The binder covers a broad, mostly helical surface of the flagellar protein FliS from Rhodobacterales, where hydrophobic and aromatic side chains lie among charged residues and short loops. The binder itself is an 83-residue minibinder with three helices.

Target sequence: MNYAFARDQYRKSKNAALSSLSDPHEMIGLTLKELSRSLNALQNDNVTEEQRNLHLSKGFTAVYILQTSLDFEKGFEIASNLFKIYEFVREQLQKTLKRDVTTNLAVCSGILDEIIDAWRNIK

Starting binder sequence: MISKEVKEALKALKKYVNGEGEDLPEKYKKYLKLIKDEVKKAIKKAEELEDKYEELKKTGLSNDEVLEKFLELQDKAKKNFDQ

Predicted starting complex, target first:
């Protein structure tokens, strides 16, 4: 099996599964878990360039979904707080892309753990 | 280092989860139901941008350049967000 082809099919299938869910709480929860997984993978010292590029693209996609699913008119304060948190994570991923040694993905993982825990307790 | 703004945002989220404040958990559950279409639109647009990312990978650019262009596409798609 062609590895690049199989990877592309997995990614498309995952996104299609997300969009078929009827519960936005589940959609957001799964997206948060995917972002956390990518943040953890990028912290592995043995990550290959291919795995780095995969997890950067997945991380940026997850942050995009999380930020653009917010509605500031309906959720004003909560949406604003979440946007700030997601933007910080996006900035650390951008530093990782630029190979900036000041990036702090461990802090991002800690933040994501707190958000995921909070998210689970709301439902 | 976590900015003060991010720390304050996390603190506010934790207060919300603990039921501190007026009816915030119920208000948030109503909000989640109201944004269902927005979440679906965000996922669909993310799929479209990933397709463009895959096309960029075929252009001979380095992987870092492709990822930078992917970010630019995402930023252009987000211009309508008012912070």
């Amino acid at each position: 099996m062609n590895y690049a082809f199989a990877r592309d099919q997995y990614r498309k299938s995952k996104n299609a599964a997300l969009s078929s869910l009827s519960d936005p709480h589940e959609m957001i929860g799964l997206t948060l878990k995917e972002l956390s997984r990518s943040l953890n993978a990028l912290q592995n010292d043995n990550v290959t360039e291919e795995q780095r590029n995969l997890h950067l693209s997945k991380g940026f996609t997850a942050v995009y979904i999380l930020q653009t699913s917010l509605d500031f008119e309906k959720g004003f304060e909560i949406a604003s707080n979440l946007f700030k948190i997601y933007e910080f994570v996006r900035e650390q991923l951008q530093k990782t892309l630029k190979r900036d040694v000041t990036t702090n993905l461990a802090v991002c993982s800690g933040i994501l753990d707190e958000i995921i825990d909070a998210w689970r307790n709301i439902k | 280092m976590i900015s003060k703004e991010v720390k304050e945002a996390l603190k506010a989220l934790k207060k919300y989860v603990n039921g501190e404040g007026e009816d915030l958990p119920e208000k948030y559950k109503k909000y989640l139901k109201l944004i269902k279409d927005e979440v679906k639109k965000a996922i669909k647009k993310a799929e479209e941008l990933e397709d463009k990312y895959e096309e960029l990978k075929k252009t001979g650019l380095s992987n870092d350049e492709v990822l930078e262009k992917f970010l630019e596409l995402q930023d252009k798609a987000k211009k309508n967000f008012d912070q």

All structures are computed, and every statement about binding is a prediction drawn from a modeled interface rather than a measurement. Each round mutates the running best, initially the starting binder, and is compared with it.

## Round 1: positions 71 and 78

L to N at position 71 and K to I at position 78, both in helix 3, leave predicted affinity about the same. N71 keeps the leucine's contacts with target F60 and Q94 and adds a hydrogen bond to Q94. I78 gives up a hydrogen bond to target Q67, but reaches target F83 and removes a positive charge near target R90. Gains and losses may cancel, and neither mutation is kept.

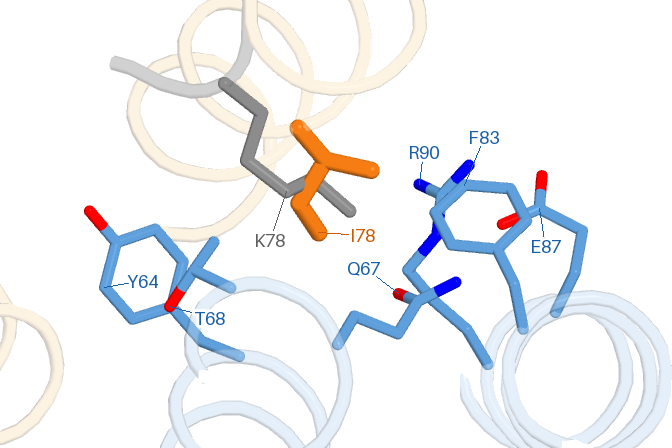
K to I at position 78, with the old side chain gray, the new one orange, and target residues including Y64, Q67, F83 and R90 blue. Only one of the repeated predictions is pictured each time, with dashes for its possible hydrogen bonds; the description keeps to bonds found in a majority of the models.

## Round 2: position 38

With E to R at position 38, in helix 2, predicted affinity rises. The glutamate sits near target D71, which is also negatively charged. The arginine lies against target S69, L70 and D71 and hydrogen bonds to the backbone of target T68 and L70. The gain probably comes from replacing a repulsive charge with a long, positive side chain that can donate hydrogen bonds to backbone carbonyls. R38 is carried forward.

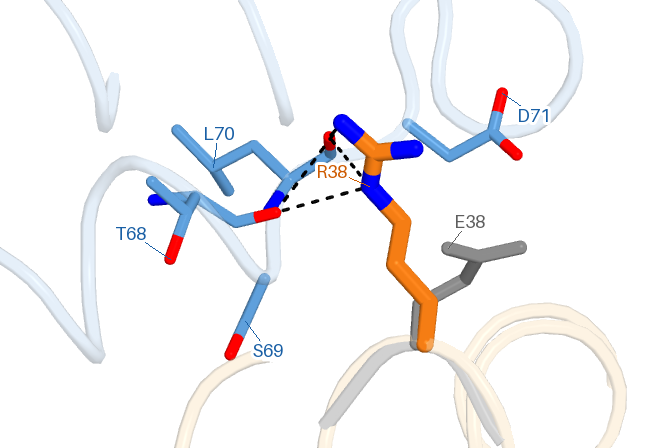
E to R at position 38, with target T68, S69, L70 and D71.

## Round 3: position 78

K to Q at position 78 performs on a par with the running best. The lysine touches target Y64 and T68 and hydrogen bonds to Q67, whereas the glutamine has only a hydrogen bond to target T68. Relief of repulsion from target R90 may offset the lost contacts. The binder retains K78.

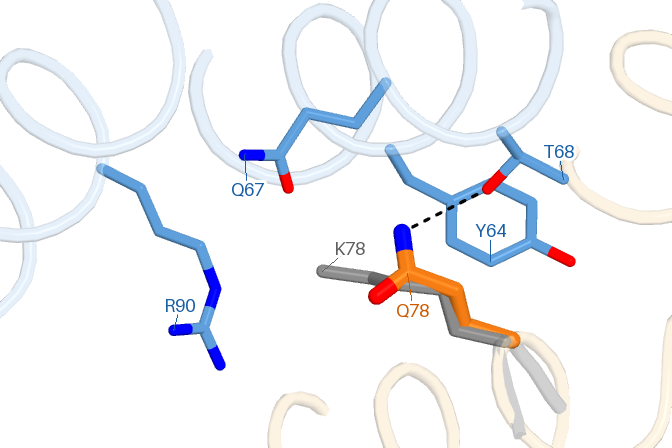
K to Q at position 78, with target Y64, Q67, T68 and R90.

## Round 4: positions 17 and 28

A variant with V to M at position 17 and Y to F at position 28 outperforms the running best in silico. In helix 1, M17 keeps the valine's contacts with target A118 and I122 and also reaches W119. In helix 2, F28 meets target I78, W119 and I122, as the tyrosine does. A longer, flexible side chain and a ring without a hydroxyl may both suit this hydrophobic patch, but their contributions cannot be separated. Both are carried forward.

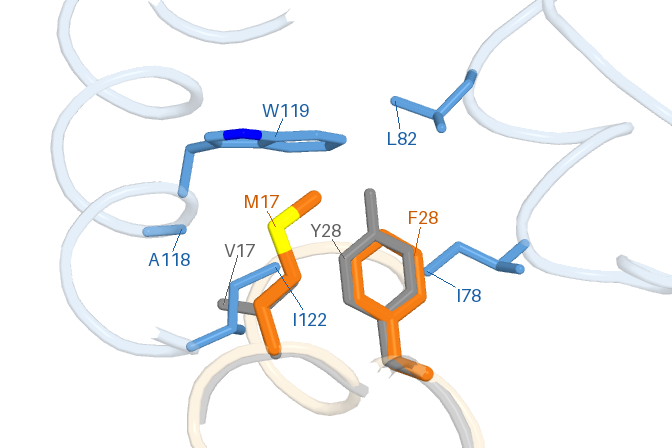
V to M at position 17 and Y to F at position 28, with target I78, A118, W119 and I122.

## Round 5: position 38

Predicted affinity falls with R to E at position 38, which restores the starting residue. The glutamate touches only target S69, and the hydrogen bonds to the backbone of target T68 and L70 disappear. Binder V39 and A42 gain contacts nearby, apparently too little to compensate. The result agrees with round 2, and R38 stays.

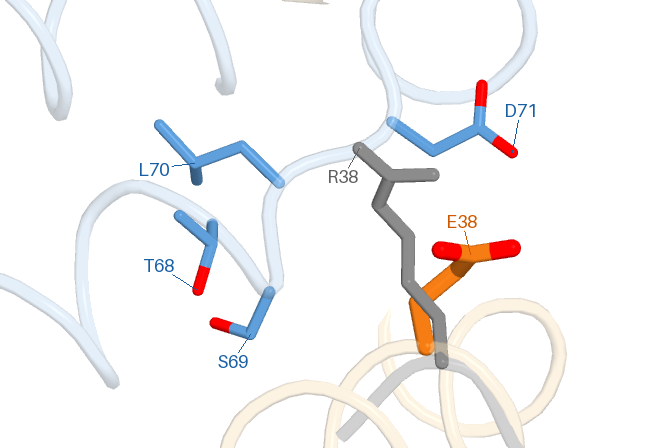
R to E at position 38, with target T68, S69, L70 and D71.

## Round 6: positions 13 and 46

The combination of L to Y at position 13 and A to W at position 46 underperforms in silico. In helix 1, Y13 retains contact with target I78 and L82, loses N81, and extends to I115 and A118, with hydrogen bonds to the target backbone. In helix 2, W46 trades the alanine's contact with target Y64 for N15 and T61, while neighboring binder A42 and E50 lose packing. Either large ring may crowd its site, and both mutations are dropped.

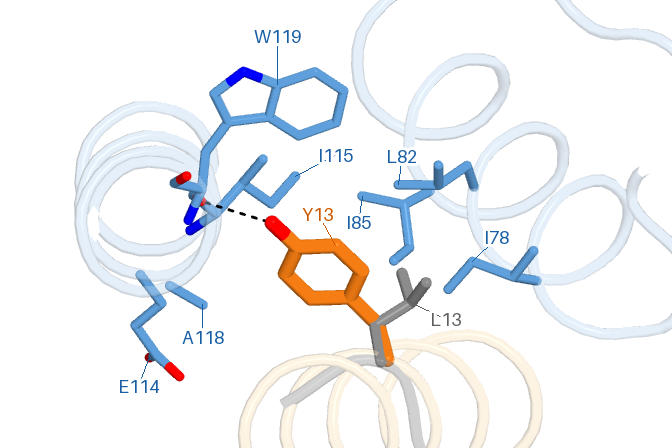
L to Y at position 13, with target I78, L82, I115, A118 and W119.

## Round 7: position 78

K to Q at position 78, now in a binder carrying M17 and F28, again leaves predicted affinity essentially level. The hydrogen bond shifts from target Q67 to T68, and both the contact with target Y64 and the like-charge pairing with target R90 are lost. The running best is unchanged.

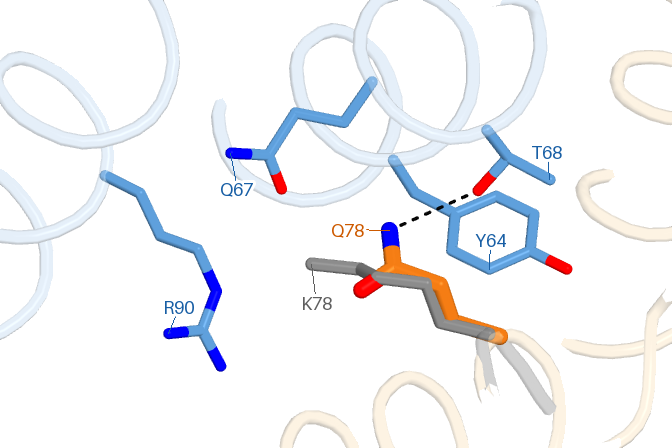
K to Q at position 78, beside target Y64, Q67, T68 and R90.

## Round 8: position 45

K to Y at position 45, in helix 2, makes no appreciable difference in silico. Both side chains rest against target Y64, and the ring finds no additional partner, which suggests that the lysine's hydrocarbon stem serves equally well. K45 remains.

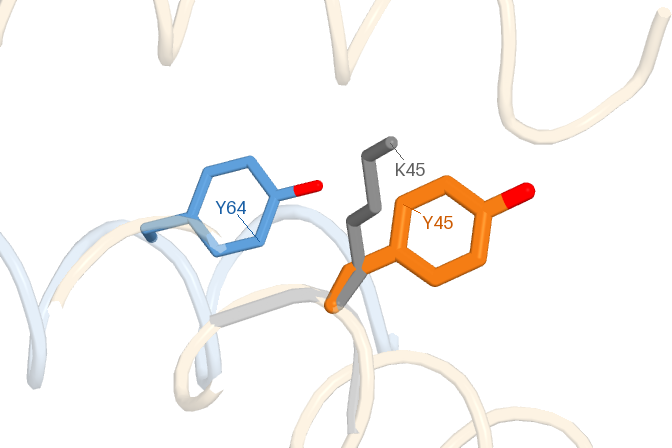
K to Y at position 45, with target Y64.

## Round 9: positions 6 and 36

Predicted affinity holds steady after V to L at position 6 and K to L at position 36. In helix 1, L6 adds target I85 to the valine's contact with F88, although binder A9 loses touch with I85. In helix 2, L36 keeps target S22 and P24 and adds M27. The new hydrophobic contacts bring no evident net benefit, and neither mutation is kept.

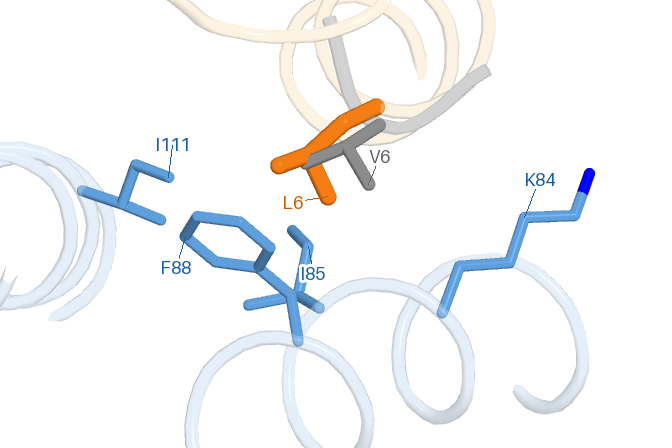
V to L at position 6, with target K84, I85, F88 and I111.

## Round 10: positions 39 and 74

V to I at position 39, together with Q to L at position 74, roughly matches the running best in silico. In helix 2, I39 reaches target P24 in addition to M27 and I28. In helix 3, L74 still lies against target F60 and Y64 but cannot make the glutamine's hydrogen bond to the F60 backbone. The effects may be small or may cancel, and the running best stands.

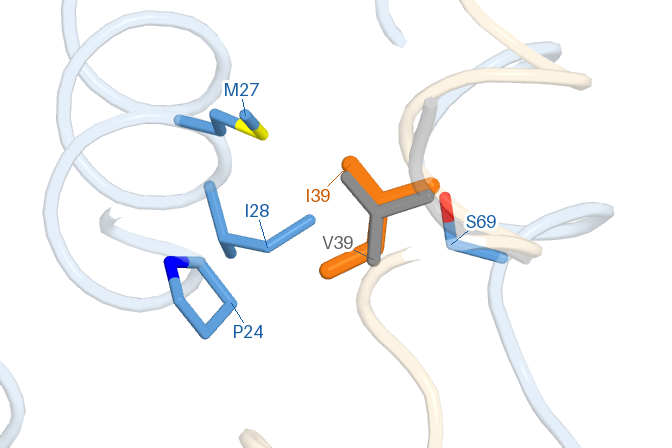
V to I at position 39, with target P24, M27, I28 and S69.

## Round 11: positions 50 and 68

E to Y at position 50 and E to F at position 68 yield about the same predicted affinity. In helix 2, Y50 exchanges the glutamate's packing and hydrogen bond with target T61 for contacts with target R11 and S57, including a hydrogen bond to S57. In helix 3, F68 keeps target L97 and adds K98. The rings appear to offer no net advantage over the glutamates and are not retained.

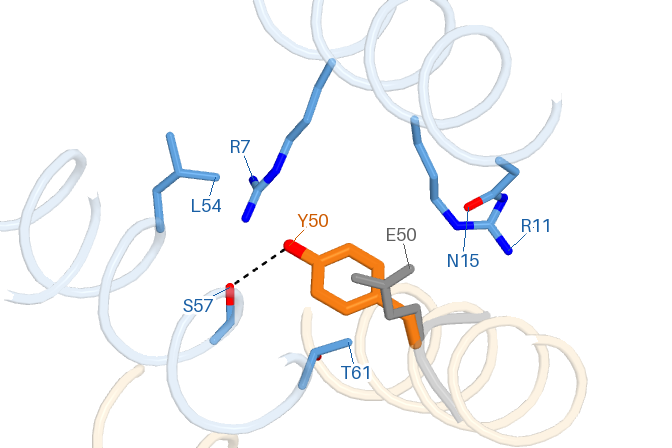
E to Y at position 50, with target R11, N15, S57 and T61.

## Round 12: position 25

P to K at position 25, in helix 2, outperforms the running best in silico. The proline has no consistent contact with the target, whereas the lysine lies along target N121 and I122 and hydrogen bonds to the N121 backbone. Binder K29 also gains a hydrogen bond to the backbone of target K123. Engaging the target's C-terminal end probably accounts for the gain, though removing proline may also let the helix adjust. K25 is carried forward.

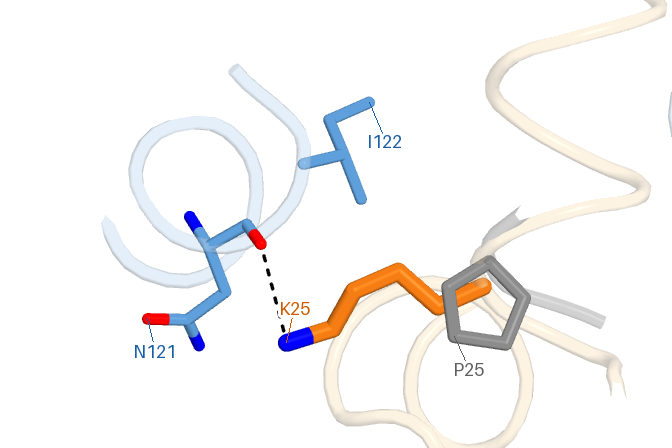
P to K at position 25, with target N121 and I122.

## Round 13: position 31

After Y to R at position 31, in helix 2, predicted affinity falls. The tyrosine fits against target D71, K74, G75 and I78 and hydrogen bonds to the D71 backbone. The arginine keeps only the contact with K74. Despite the nearby aspartate, this site seems to favor the shape and hydroxyl of tyrosine over a positive charge. Y31 stays.

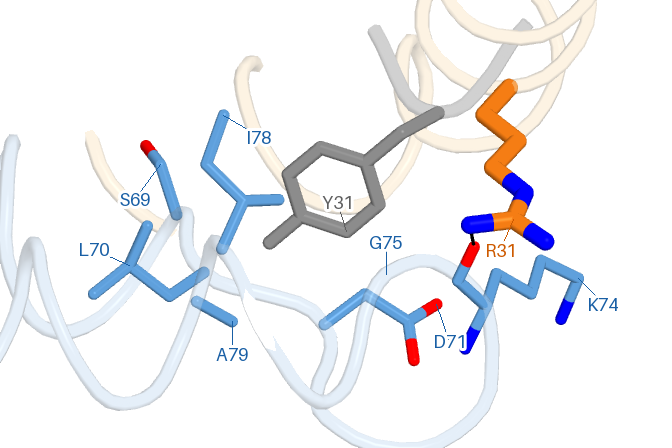
Y to R at position 31, with target D71, K74, G75 and I78.

## Round 14: positions 17 and 81

A variant with M to I at position 17 and F to L at position 81 underperforms in silico. I17 still touches target A118, W119 and I122, and L81, in helix 3, still touches target T68, so the direct contacts do not explain the result. Binder N18 loses its hydrogen bond to target N121, and binder R38 loses its bond to the target T68 backbone. Either mutation may therefore act through its surroundings, and both are discarded.

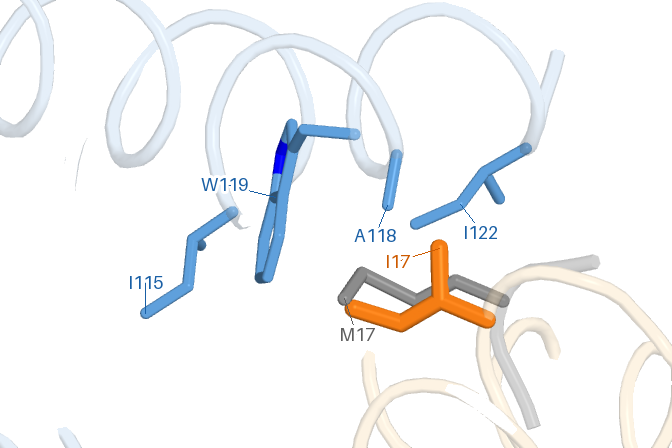
M to I at position 17, with target I115, A118, W119 and I122.

## Round 15: positions 55 and 74

Little changes in silico with E to I at position 55 and Q to H at position 74. Position 55, in helix 2, has no lasting contact with the target in either form. H74 stays against target F60 and Y64 without the glutamine's backbone hydrogen bond, and the salt bridge from binder D75 to target R90 is also lost. As in round 10, the bond to F60 appears dispensable. Neither mutation is kept.

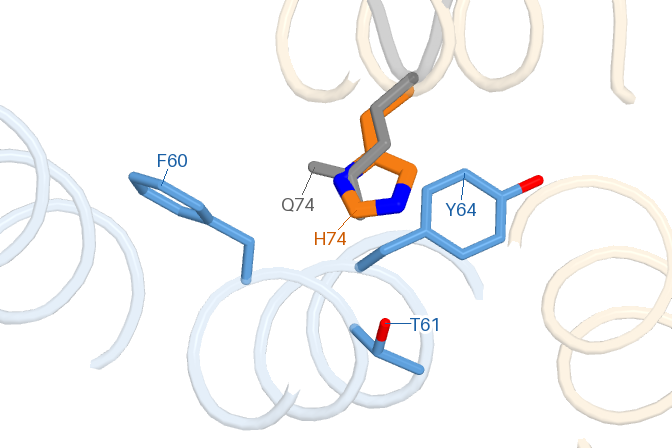
Q to H at position 74, with target F60, T61 and Y64.

## Round 16: position 31

Y to A at position 31 makes predicted affinity fall. The alanine only grazes target K74, losing the tyrosine's contacts with target D71, G75 and I78 along with its hydrogen bond. Taken with round 13, this suggests that neither a small side chain nor a long, charged one fills the site as tyrosine does. The running best keeps Y31.

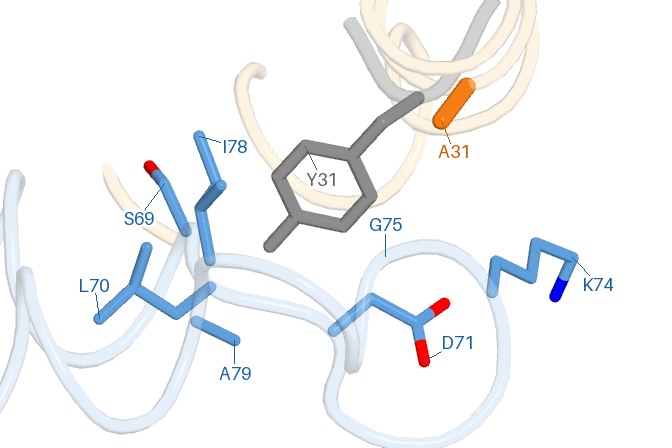
Y to A at position 31, with target D71, K74, G75 and I78.

## Round 17: position 75

Predicted affinity is about the same with D to Q at position 75, in helix 3. The aspartate forms a salt bridge with target R90, which the glutamine merely brushes. The bridge seems to contribute little, perhaps because water competes for both charges. The mutation is not carried forward.

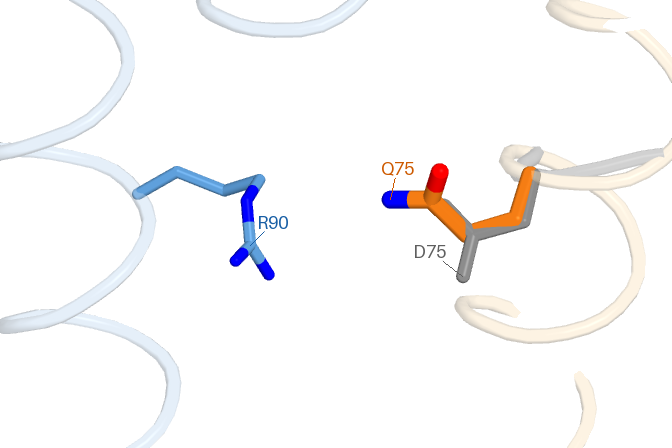
D to Q at position 75, with target R90.

## The resulting design

The overall best is the design from round 12, which far outperforms the starting binder in silico. It carries V to M at position 17, P to K at position 25, Y to F at position 28 and E to R at position 38.

Final binder sequence: MISKEVKEALKALKKYMNGEGEDLKEKFKKYLKLIKDRVKKAIKKAEELEDKYEELKKTGLSNDEVLEKFLELQDKAKKNFDQ

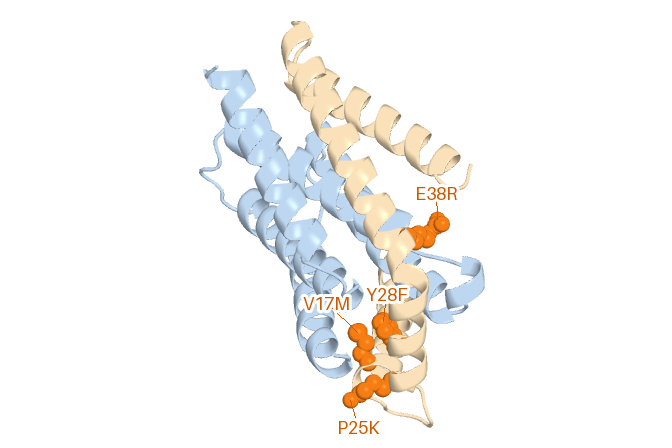
The whole final complex, with the target pale blue, the binder pale orange, and side chains that differ from the start as orange spheres.

## What the predictions favor

The clearest preferences lie around the target loop containing L70 and D71. The predictions favor arginine at binder position 38, which hydrogen bonds to the target backbone, and tyrosine at position 31, which combines a backbone hydrogen bond with ring packing. Near the target's C terminus, they favor methionine at binder position 17 paired with phenylalanine at 28 over target W119 and I122, and lysine at binder position 25 to reach the backbone of target N121.

Hydrophobic binder residues such as L10, L32, I43 and L67 line much of the remaining modeled interface, although their contributions are untested. Binder positions 45, 75 and 78 tolerate the substitutions tried, as do 6, 36, 39, 50, 68, 71 and 74 within paired mutations, so an added contact does not by itself raise predicted affinity.

The predictions disfavor glutamate at binder position 38, next to target D71, and arginine or alanine at binder position 31. They also disfavor tyrosine at 13 combined with tryptophan at 46, and isoleucine at 17 combined with leucine at 81, although neither loss can be assigned to a single mutation.